The target is the death domain-containing protein CRADD-like from Eupercaria, or possibly one domain of it.

Target sequence: MDPVHKDLLRAHRLELSGQLLVTDTIVPLLFQEDVLTEAHVQLIEAQLTDRKRTLKLLDLLPARGPRAFHAFIRALDEYSWVRDRLLLDLQTGPGPGPGTGPGPGPGTGPGPGPEPEPGPSGESRCR

Starting binder sequence: PSEEELERIARRLKRRMKRIAAKPRLSGEDRVELRFLFRQYLKVRRELEALRRARRARRAKKSQ

Here is the predicted structure of the unmutated complex.
Amino acid sequence: MDPVHKDLLRAHRLELSGQLLVTDTIVPLLFQEDVLTEAHVQLIEAQLTDRKRTLKLLDLLPARGPRAFHAFIRALDEYSWVRDRLLLDLQTGPGPGPGTGPGPGPGTGPGPGPEPEPGPSGESRCR
Amino acid sequence: PSEEELERIARRLKRRMKRIAAKPRLSGEDRVELRFLFRQYLKVRRELEALRRARRARRAKKSQ
């Protein structure tokens, strides 16, 4: 997994663990995309709480190859507010410095919601 | 149910789940079906694991 994506998921670890029920649709979808193996599914399902199941999933994803992040994003369709926050933070990104602080946040203006679709924002369709 | 039959059932369930997951957009009905199939798949996998464990235990007894 791309280090930028690893850092993003680490930064949101507590929020994700509190908001997602991963065994509902997320784990089945990741299993079908071969991001999770059967052994991984068993490890996740063995956790005693939903929070721990989510944390176990987040521990496994970084080692699952370059496509694991976008597969995870696709699996968040029912959690669109979580998905959109992750994508927004990814786009405005690792602009870490105070020098970028006045630019990206207020200047982007379209708001926190998904720009035209939950995919990448800023598509040229402002017509 | 034989080990081979359980494996065949598990592969069939996984194929059905894969067809649903491959859709560009999942309906609410698709999500309900995916959850149901996944729960059935896990049930079959647990039965298969139990059968394999029992066969290993029988082999251990025969070697006594």
């Amino acid at each position: 997994m791309d280090p930028v994506h690893k850092d993003l998921l680490r930064a949101h670890r507590l929020e994700l663990s509190g908001q997602l029920l991963v065994t509902d649709t997320i784990v089945p979808l990741l299993f079908q995309e071969d991001v999770l193996t059967e052994a991984h599914v068993q490890l996740i399902e063995a956790q005693l709480t939903d929070r721990k199941r989510t944390l176990k999933l987040l521990d496994l994803l970084p080692a699952r190859g370059p496509r694991a992040f976008h597969a995870f994003i696709r699996a968040l369709d029912e959690y669109s507010w979580v998905r959109d926050r992750l994508l927004l933070d990814l786009q405005t990104g690792p602009g870490p410095g105070p020098g970028t602080g006045p630019g990206p946040g207020p200047g982007t203006g379209p708001g926190p919601g998904p720009e035209p679709e939950p995919g990448p924002s800023g598509e040229s369709r402002c017509r | 149910p034989s080990e081979e039959e359980l494996e065949r059932i598990a592969r069939r369930l996984k194929r059905r789940m894969k067809r649903i997951a491959a859709k560009p957009r999942l309906s609410g009905e698709d999500r309900v079906e995916l959850r149901f199939l996944f729960r059935q798949y896990l049930k079959v996998r647990r039965e298969l694991e139990a059968l394999r464990r029992a066969r290993r235990a029988r082999r251990a007894k025969k070697s006594q």

All structures and effects described here come from computer prediction, not from measurement.

The first mutant, R31M, is predicted to have a looser hold on the target than the starting binder. In the starting design, R31 of the binder's second helix lies against target T25 and E78 and forms a salt bridge with target D77. Methionine keeps a long side chain but has no charge, and the mutant finds no reliable pose. This acidic patch appears to favor a positive partner.

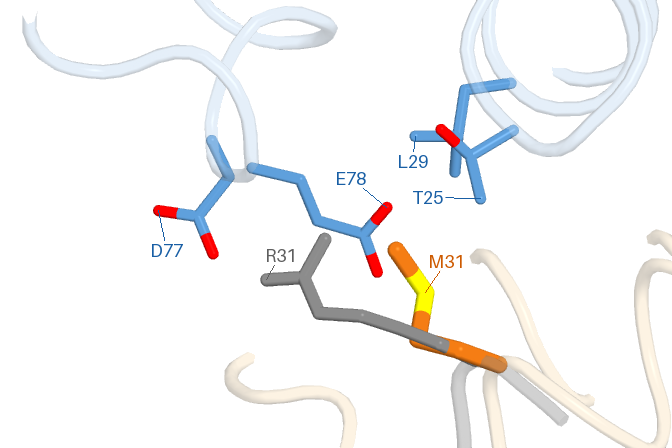
R31M beside target T25, D77 and E78, with the old side chain in gray, the new one in orange and target residues in blue. These views use one predicted model apiece and draw its polar contacts as dashes; the discussion ignores those that don't recur across predictions.

Once A21E, R31Q, L34Q and R45Q are made, the binder is expected to grip far more loosely than the starting design, still the best so far. Its placement becomes uncertain. The replacements remove the arginines paired with target D77 and E38, make the contact with target P28 and L29 polar, and put an acid beside target Q32. Any of these could contribute.

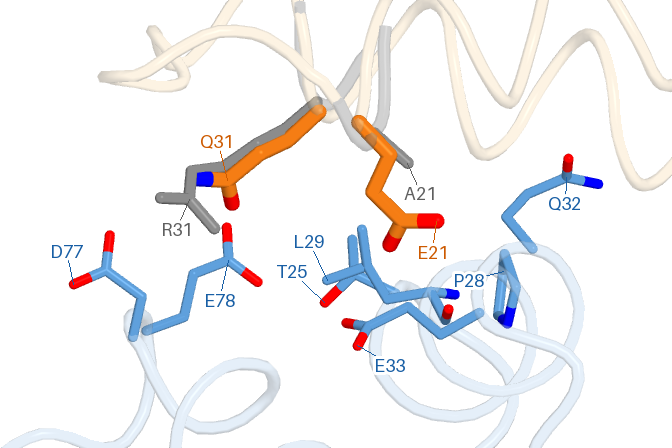
R31Q and A21E, overlaid on the earlier pose, near target T25, Q32, D77 and E78.

Compared with the starting design, K14F with L42N is predicted to bind worse. Binder K14, in the first helix, rests on target F31, and binder L42, in the second, rests on target E45. The mutant has no well-defined pose, so the cost of losing the lysine cannot be separated from that of losing the leucine.

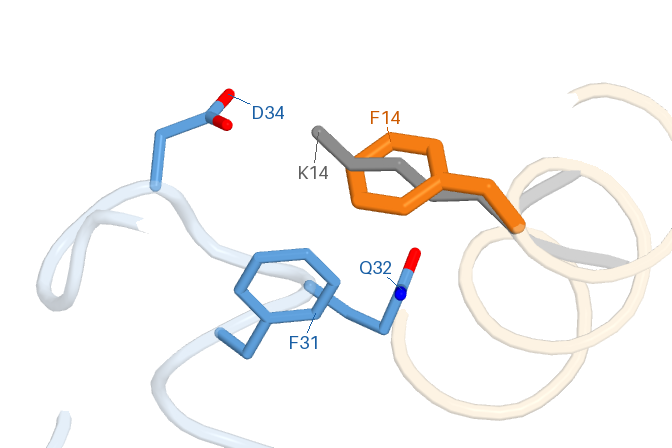
K14F, overlaid on the earlier pose, near target F31, Q32 and D34.

R31E loosens the predicted hold relative to the starting design. The arginine that paired with target D77 becomes an acid, which would face both D77 and E78, and no dependable pose emerges. Charge repulsion is plausible, although the methionine result suggests that losing the arginine is costly in itself.

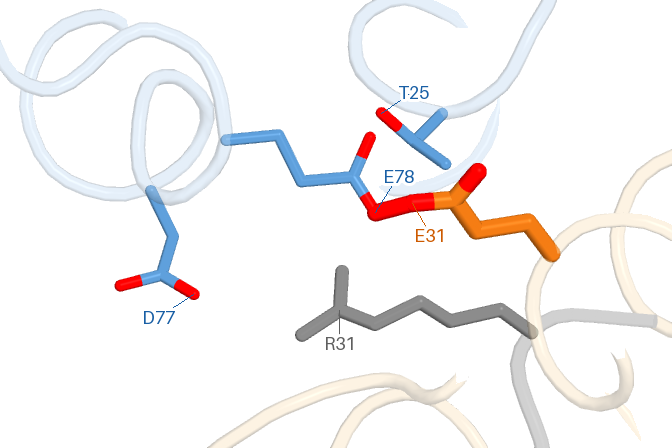
R31E with target T25, D77 and E78.

With M17K, the modelled grip is looser than that of the starting design. Binder M17 lies against target F31 and Q32 from the first helix, whereas the lysine mutant cannot be placed with confidence. Lysine is similarly long and flexible, so the likely difficulty is its charged tip, which is costly to shield from water in a nonpolar contact.

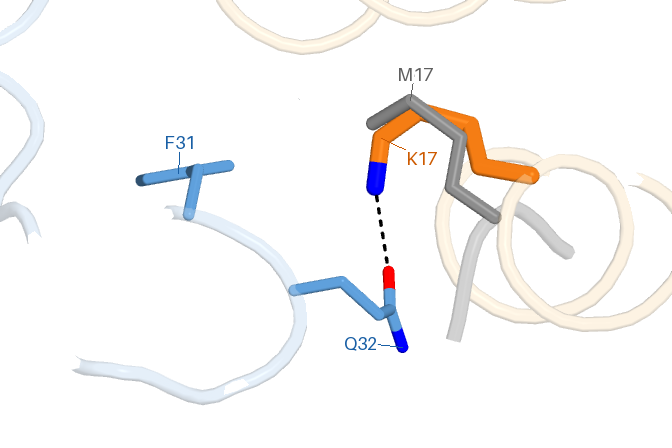
M17K with target F31 and Q32.

The mutant combining L26V, F38Y, R39I and E49K is also computed to bind worse than the starting design. Before the change, binder loop residue L26 touches target L29, binder F38 sits on target V27, P28 and V41, and binder R39 pairs with target E45. Binder E49 has no lasting contact. Adding a hydroxyl at a hydrophobic patch or losing the salt bridge might matter, but the resulting pose is too uncertain to tell.

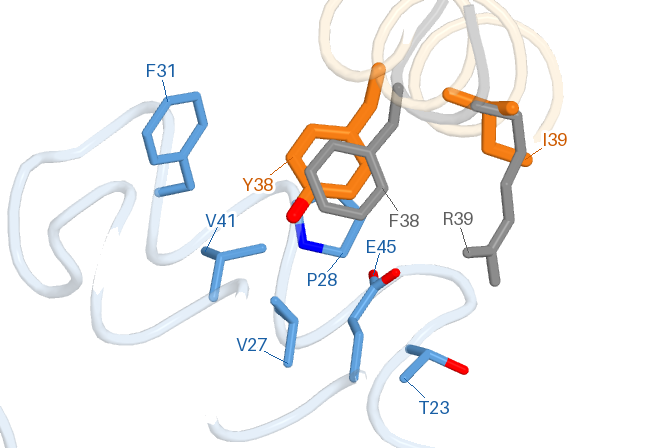
F38Y and R39I near target V27, P28, V41 and E45.

Y41I leaves the predicted hold far tighter than that of the starting design, and this mutant becomes the best design so far. Isoleucine in the second helix touches target F31, just as tyrosine did, but the first helix adjusts. Binder K14 moves from target F31 to Q32, binder M17 reaches target P28, and binder K18 gains a hydrogen bond to the backbone of target Q32. The smaller side chain probably lets the helices settle more comfortably around F31.

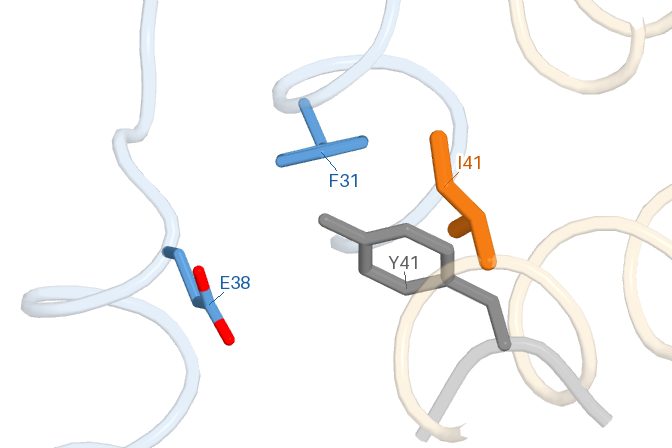
Y41I with target F31 and E38.

Once A21N, L26F, R35E and R39N are added, the binder is expected to grip far more loosely than the best design so far, and its pose is unresolved. Binder A21 had touched target Q32, L26 had only grazed target L29 and D77, and R39 had no stable partner in that design. The clearest chemical conflict is at binder position 35, where an acid replaces the arginine paired with target D24, although this replacement is not tested alone.

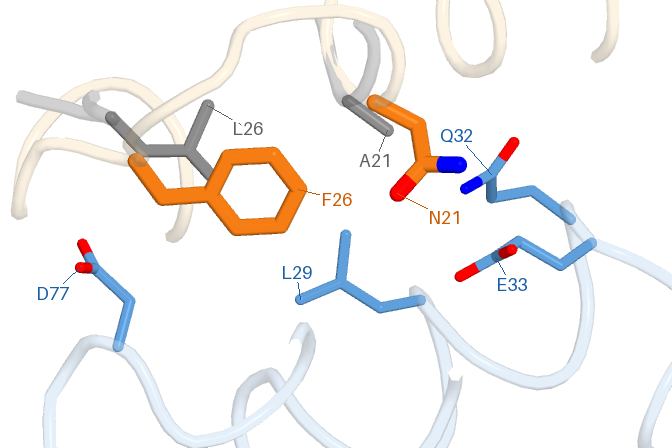
A21N and L26F, overlaid on the earlier pose, near target L29, Q32 and D77.

Against the best design so far, K14R, R35K, I41Y and R45S together are predicted to bind far worse. Binder K35 preserves the salt bridge to target D24. Binder R14, however, lies on target F31 without the lysine's bridge to target D34, and binder S45 offers target E38 only a hydrogen bond. With tyrosine back against target F31, binder M17 loses target P28, while binder L42 regains target E45. Undoing Y41I probably accounts for much of the decline, given its effect alone.

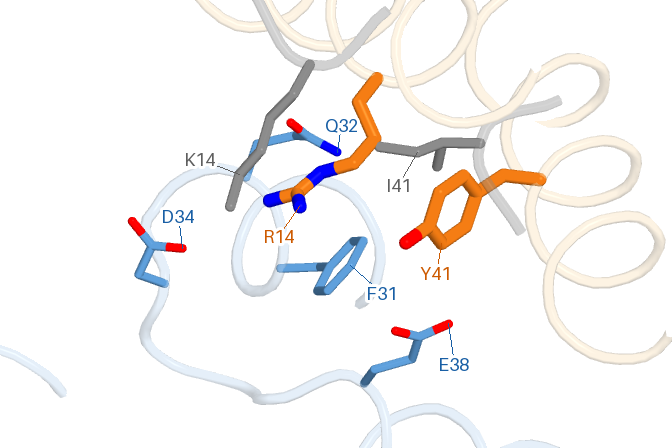
K14R and I41Y near target F31, Q32, D34 and E38.

K18R with R45H tightens the predicted hold, giving a new best design so far that carries both alongside I41. Binder R18 repeats the lysine's interactions, including the hydrogen bond to the backbone of target Q32 and the salt bridge to target D34. Binder H45 still touches target E38 but no longer forms a salt bridge. These contacts do not explain the gain, and neither replacement can be credited separately.

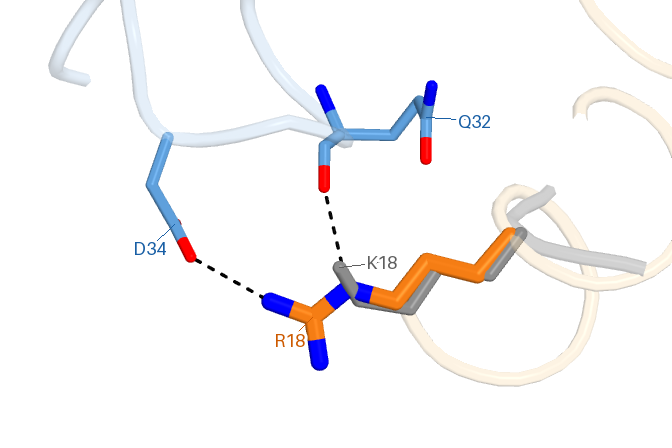
K18R with target Q32 and D34.

When R31H and I41G are made, the modelled grip is looser than that of the best design so far. Binder H31 touches target T25 and E78 and hydrogen-bonds to target D77, but the arginine's salt bridges to both acids are gone. Glycine at binder position 41 gives up the contact with target F31. Either could matter, though a cost from the mostly uncharged histidine would agree with the earlier replacements of R31.

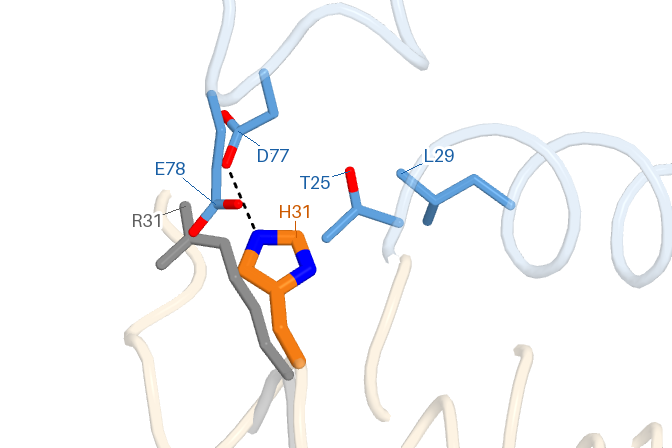
R31H with target T25, D77 and E78.

R35M is computed to bind about as well as the best design so far and is not kept. Binder position 35 loses its salt bridge to target D24, but methionine lies across target D24, T25 and P28, and binder R31 gains a hydrogen bond to target T25. The added contacts seem to compensate for the lost charge pair.

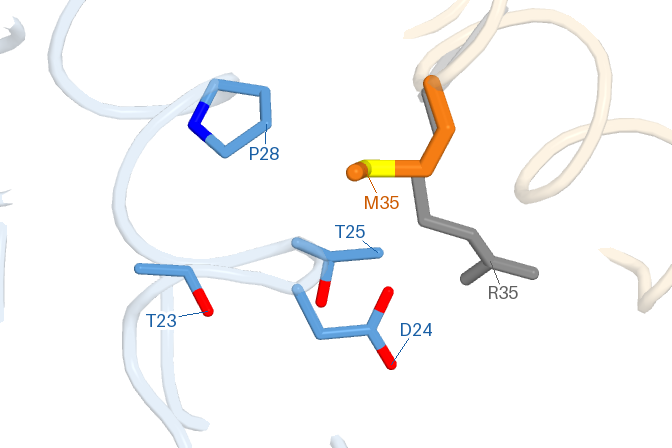
R35M with target D24, T25 and P28.

The combination of L34W, R35M, I41G and H45A leaves the predicted hold tighter than that of the best design so far, and all four replacements are carried forward. Where leucine touched target P28 and L29, binder W34 also covers target T25 and hydrogen-bonds to target Q32. Tryptophan suits such a site because it combines a broad nonpolar face with a hydrogen-bond donor. Binder M35 trades the bridge to target D24 for contact with target P28, G41 only brushes target F31, and A45 stays against target E38.

Elsewhere, binder L42 reaches target F31, binder K14 hydrogen-bonds to the backbone of that residue, and binder R18 adds a salt bridge to target E33. The binder also loses contacts, between its M17 and target P28, its A21 and target Q32, and its R31 and target D77. Tryptophan is an appealing explanation for the gain, but only R35M has been tried alone, with little effect.

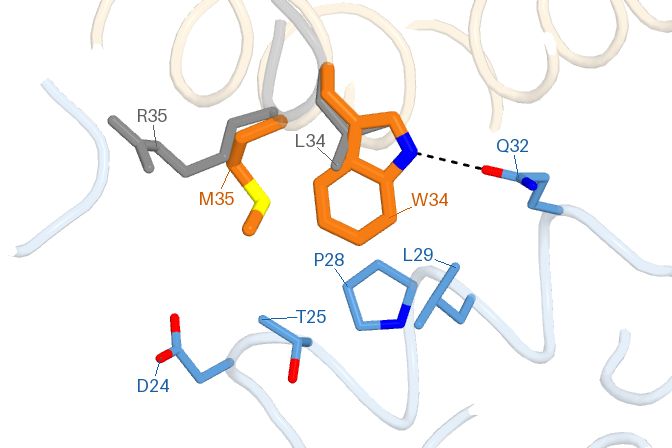
L34W and R35M near target D24, T25, P28, L29 and Q32, with the earlier binder overlaid on the new pose.

With A21I, the binder is expected to grip about as tightly as the best design so far, so alanine stays. In the first helix, A21 only skims target L29 and Q32, while isoleucine makes fuller contact with L29. There is apparently room for a larger hydrophobic group here, but little reward for it.

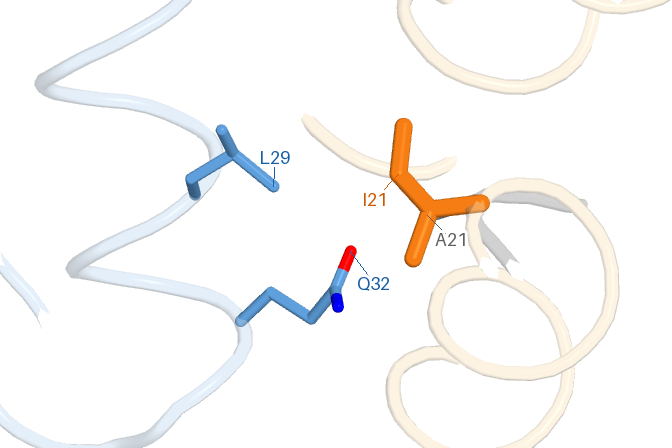
A21I with target L29 and Q32.

Relative to the best design so far, R18K, W34F, M35R and G41Y together are predicted to bind far worse, and the pose shifts. Binder K18 still touches target Q32 but lacks the backbone hydrogen bond and the bridges to target E33 and D34. Binder F34 keeps target P28 and L29 but loses T25 and the hydrogen bond to Q32, while binder R35 touches target D24 without a salt bridge. As binder Y41 meets target F31, binder K14 loses its hydrogen bond to that residue and binder L42 loses contact with it. Crowding by tyrosine would fit the earlier results, though the four effects cannot be separated.

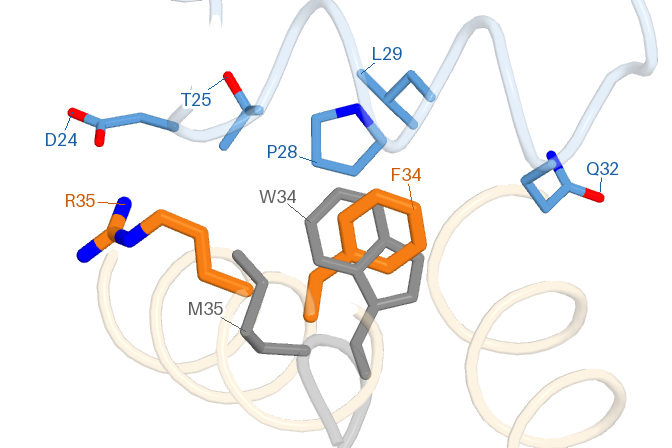
W34F and M35R near target D24, T25, P28, L29 and Q32.

V32A leaves the predicted hold much as it is in the best design so far and is not adopted. Neither valine nor alanine at this position of the binder's second helix has a persistent target contact, which probably explains the indifference.

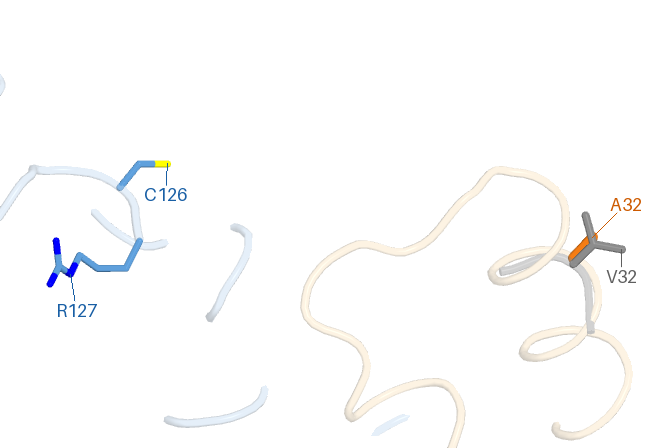
V32A with target C126 and R127.

Once K14E and E29D are made, the modelled grip is far looser than that of the best design so far, with no trustworthy pose. Binder K14 had lain against target F31 and Q32, hydrogen-bonded to the F31 backbone and paired with target D34. Glutamate can provide neither polar interaction and may repel D34. Since binder E29 has no regular partner and its replacement is conservative, K14E is the likelier cause.

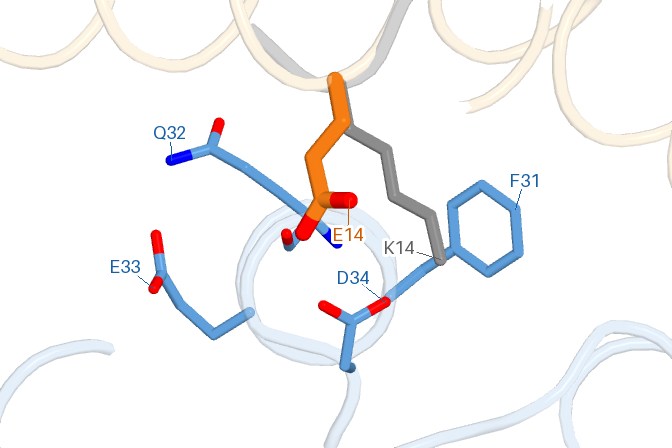
K14E, overlaid on the earlier pose, near target F31, Q32, E33 and D34.

K23L with E29R is computed to bind about as well as the best design so far, and neither replacement is kept. Binder position 23, in the loop, and position 29, in the second helix, make no sustained target contact before or after. Tolerance of a charge reversal at position 29 further points to K14E as the cause of the preceding loss.

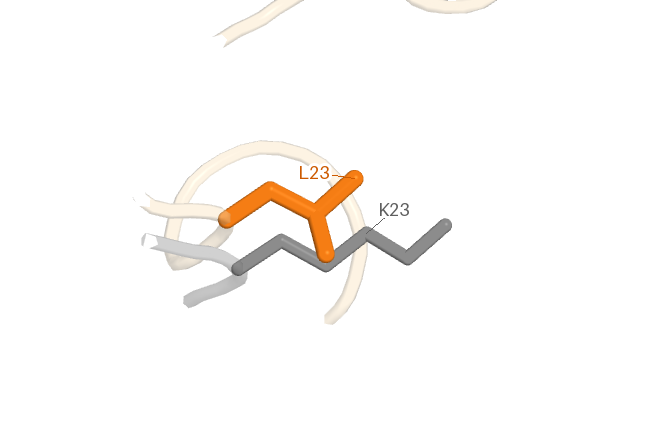
K23L, with no target residue near enough to be drawn.

The best design overall differs from the start by K18R, L34W, R35M, Y41G and R45A. It has a confidently modelled interface and is predicted to bind far better than the starting binder.

Final binder sequence: PSEEELERIARRLKRRMRRIAAKPRLSGEDRVEWMFLFRQGLKVARELEALRRARRARRAKKSQ

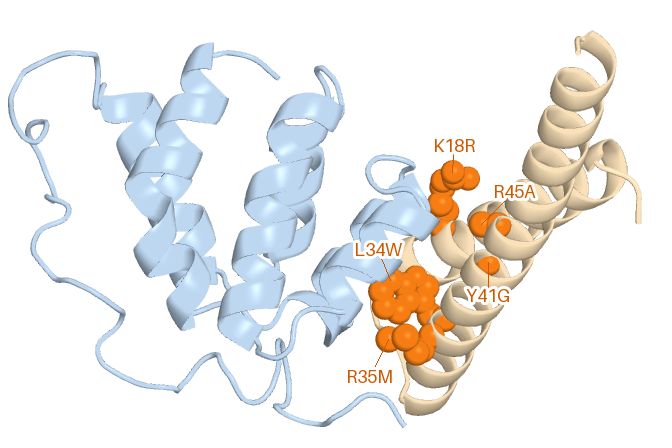
The final complex, with the target in pale blue, the binder in pale orange and the side chains that differ from the start as orange spheres.

For this target, the predictions favor a nonpolar core bordered by positive charges. At the core, binder W34, M35, F38 and L42 cover the surface formed by target T25, P28, L29, F31 and V41, with binder M17 alongside on target Q32. Tryptophan at position 34 also donates a hydrogen bond to Q32, although its individual benefit is not established. Binder position 41 does better with a side chain smaller than tyrosine, with isoleucine supported on its own and glycine only in combination.

Around this core, binder K14 and R18 engage the backbone of target F31 and Q32 and the acids E33 and D34. Binder R31 pairs with target E78, R39 with target E45, and R46 with target E38. Not every salt bridge is needed, since the favored design does without the original ones from binder positions 35 and 45, and binder positions 21, 23, 29 and 32 allow some variation. The predictions argue against tyrosine at binder position 41, lysine in place of M17, loss of the arginine at 31 and, most probably, an acid at 14.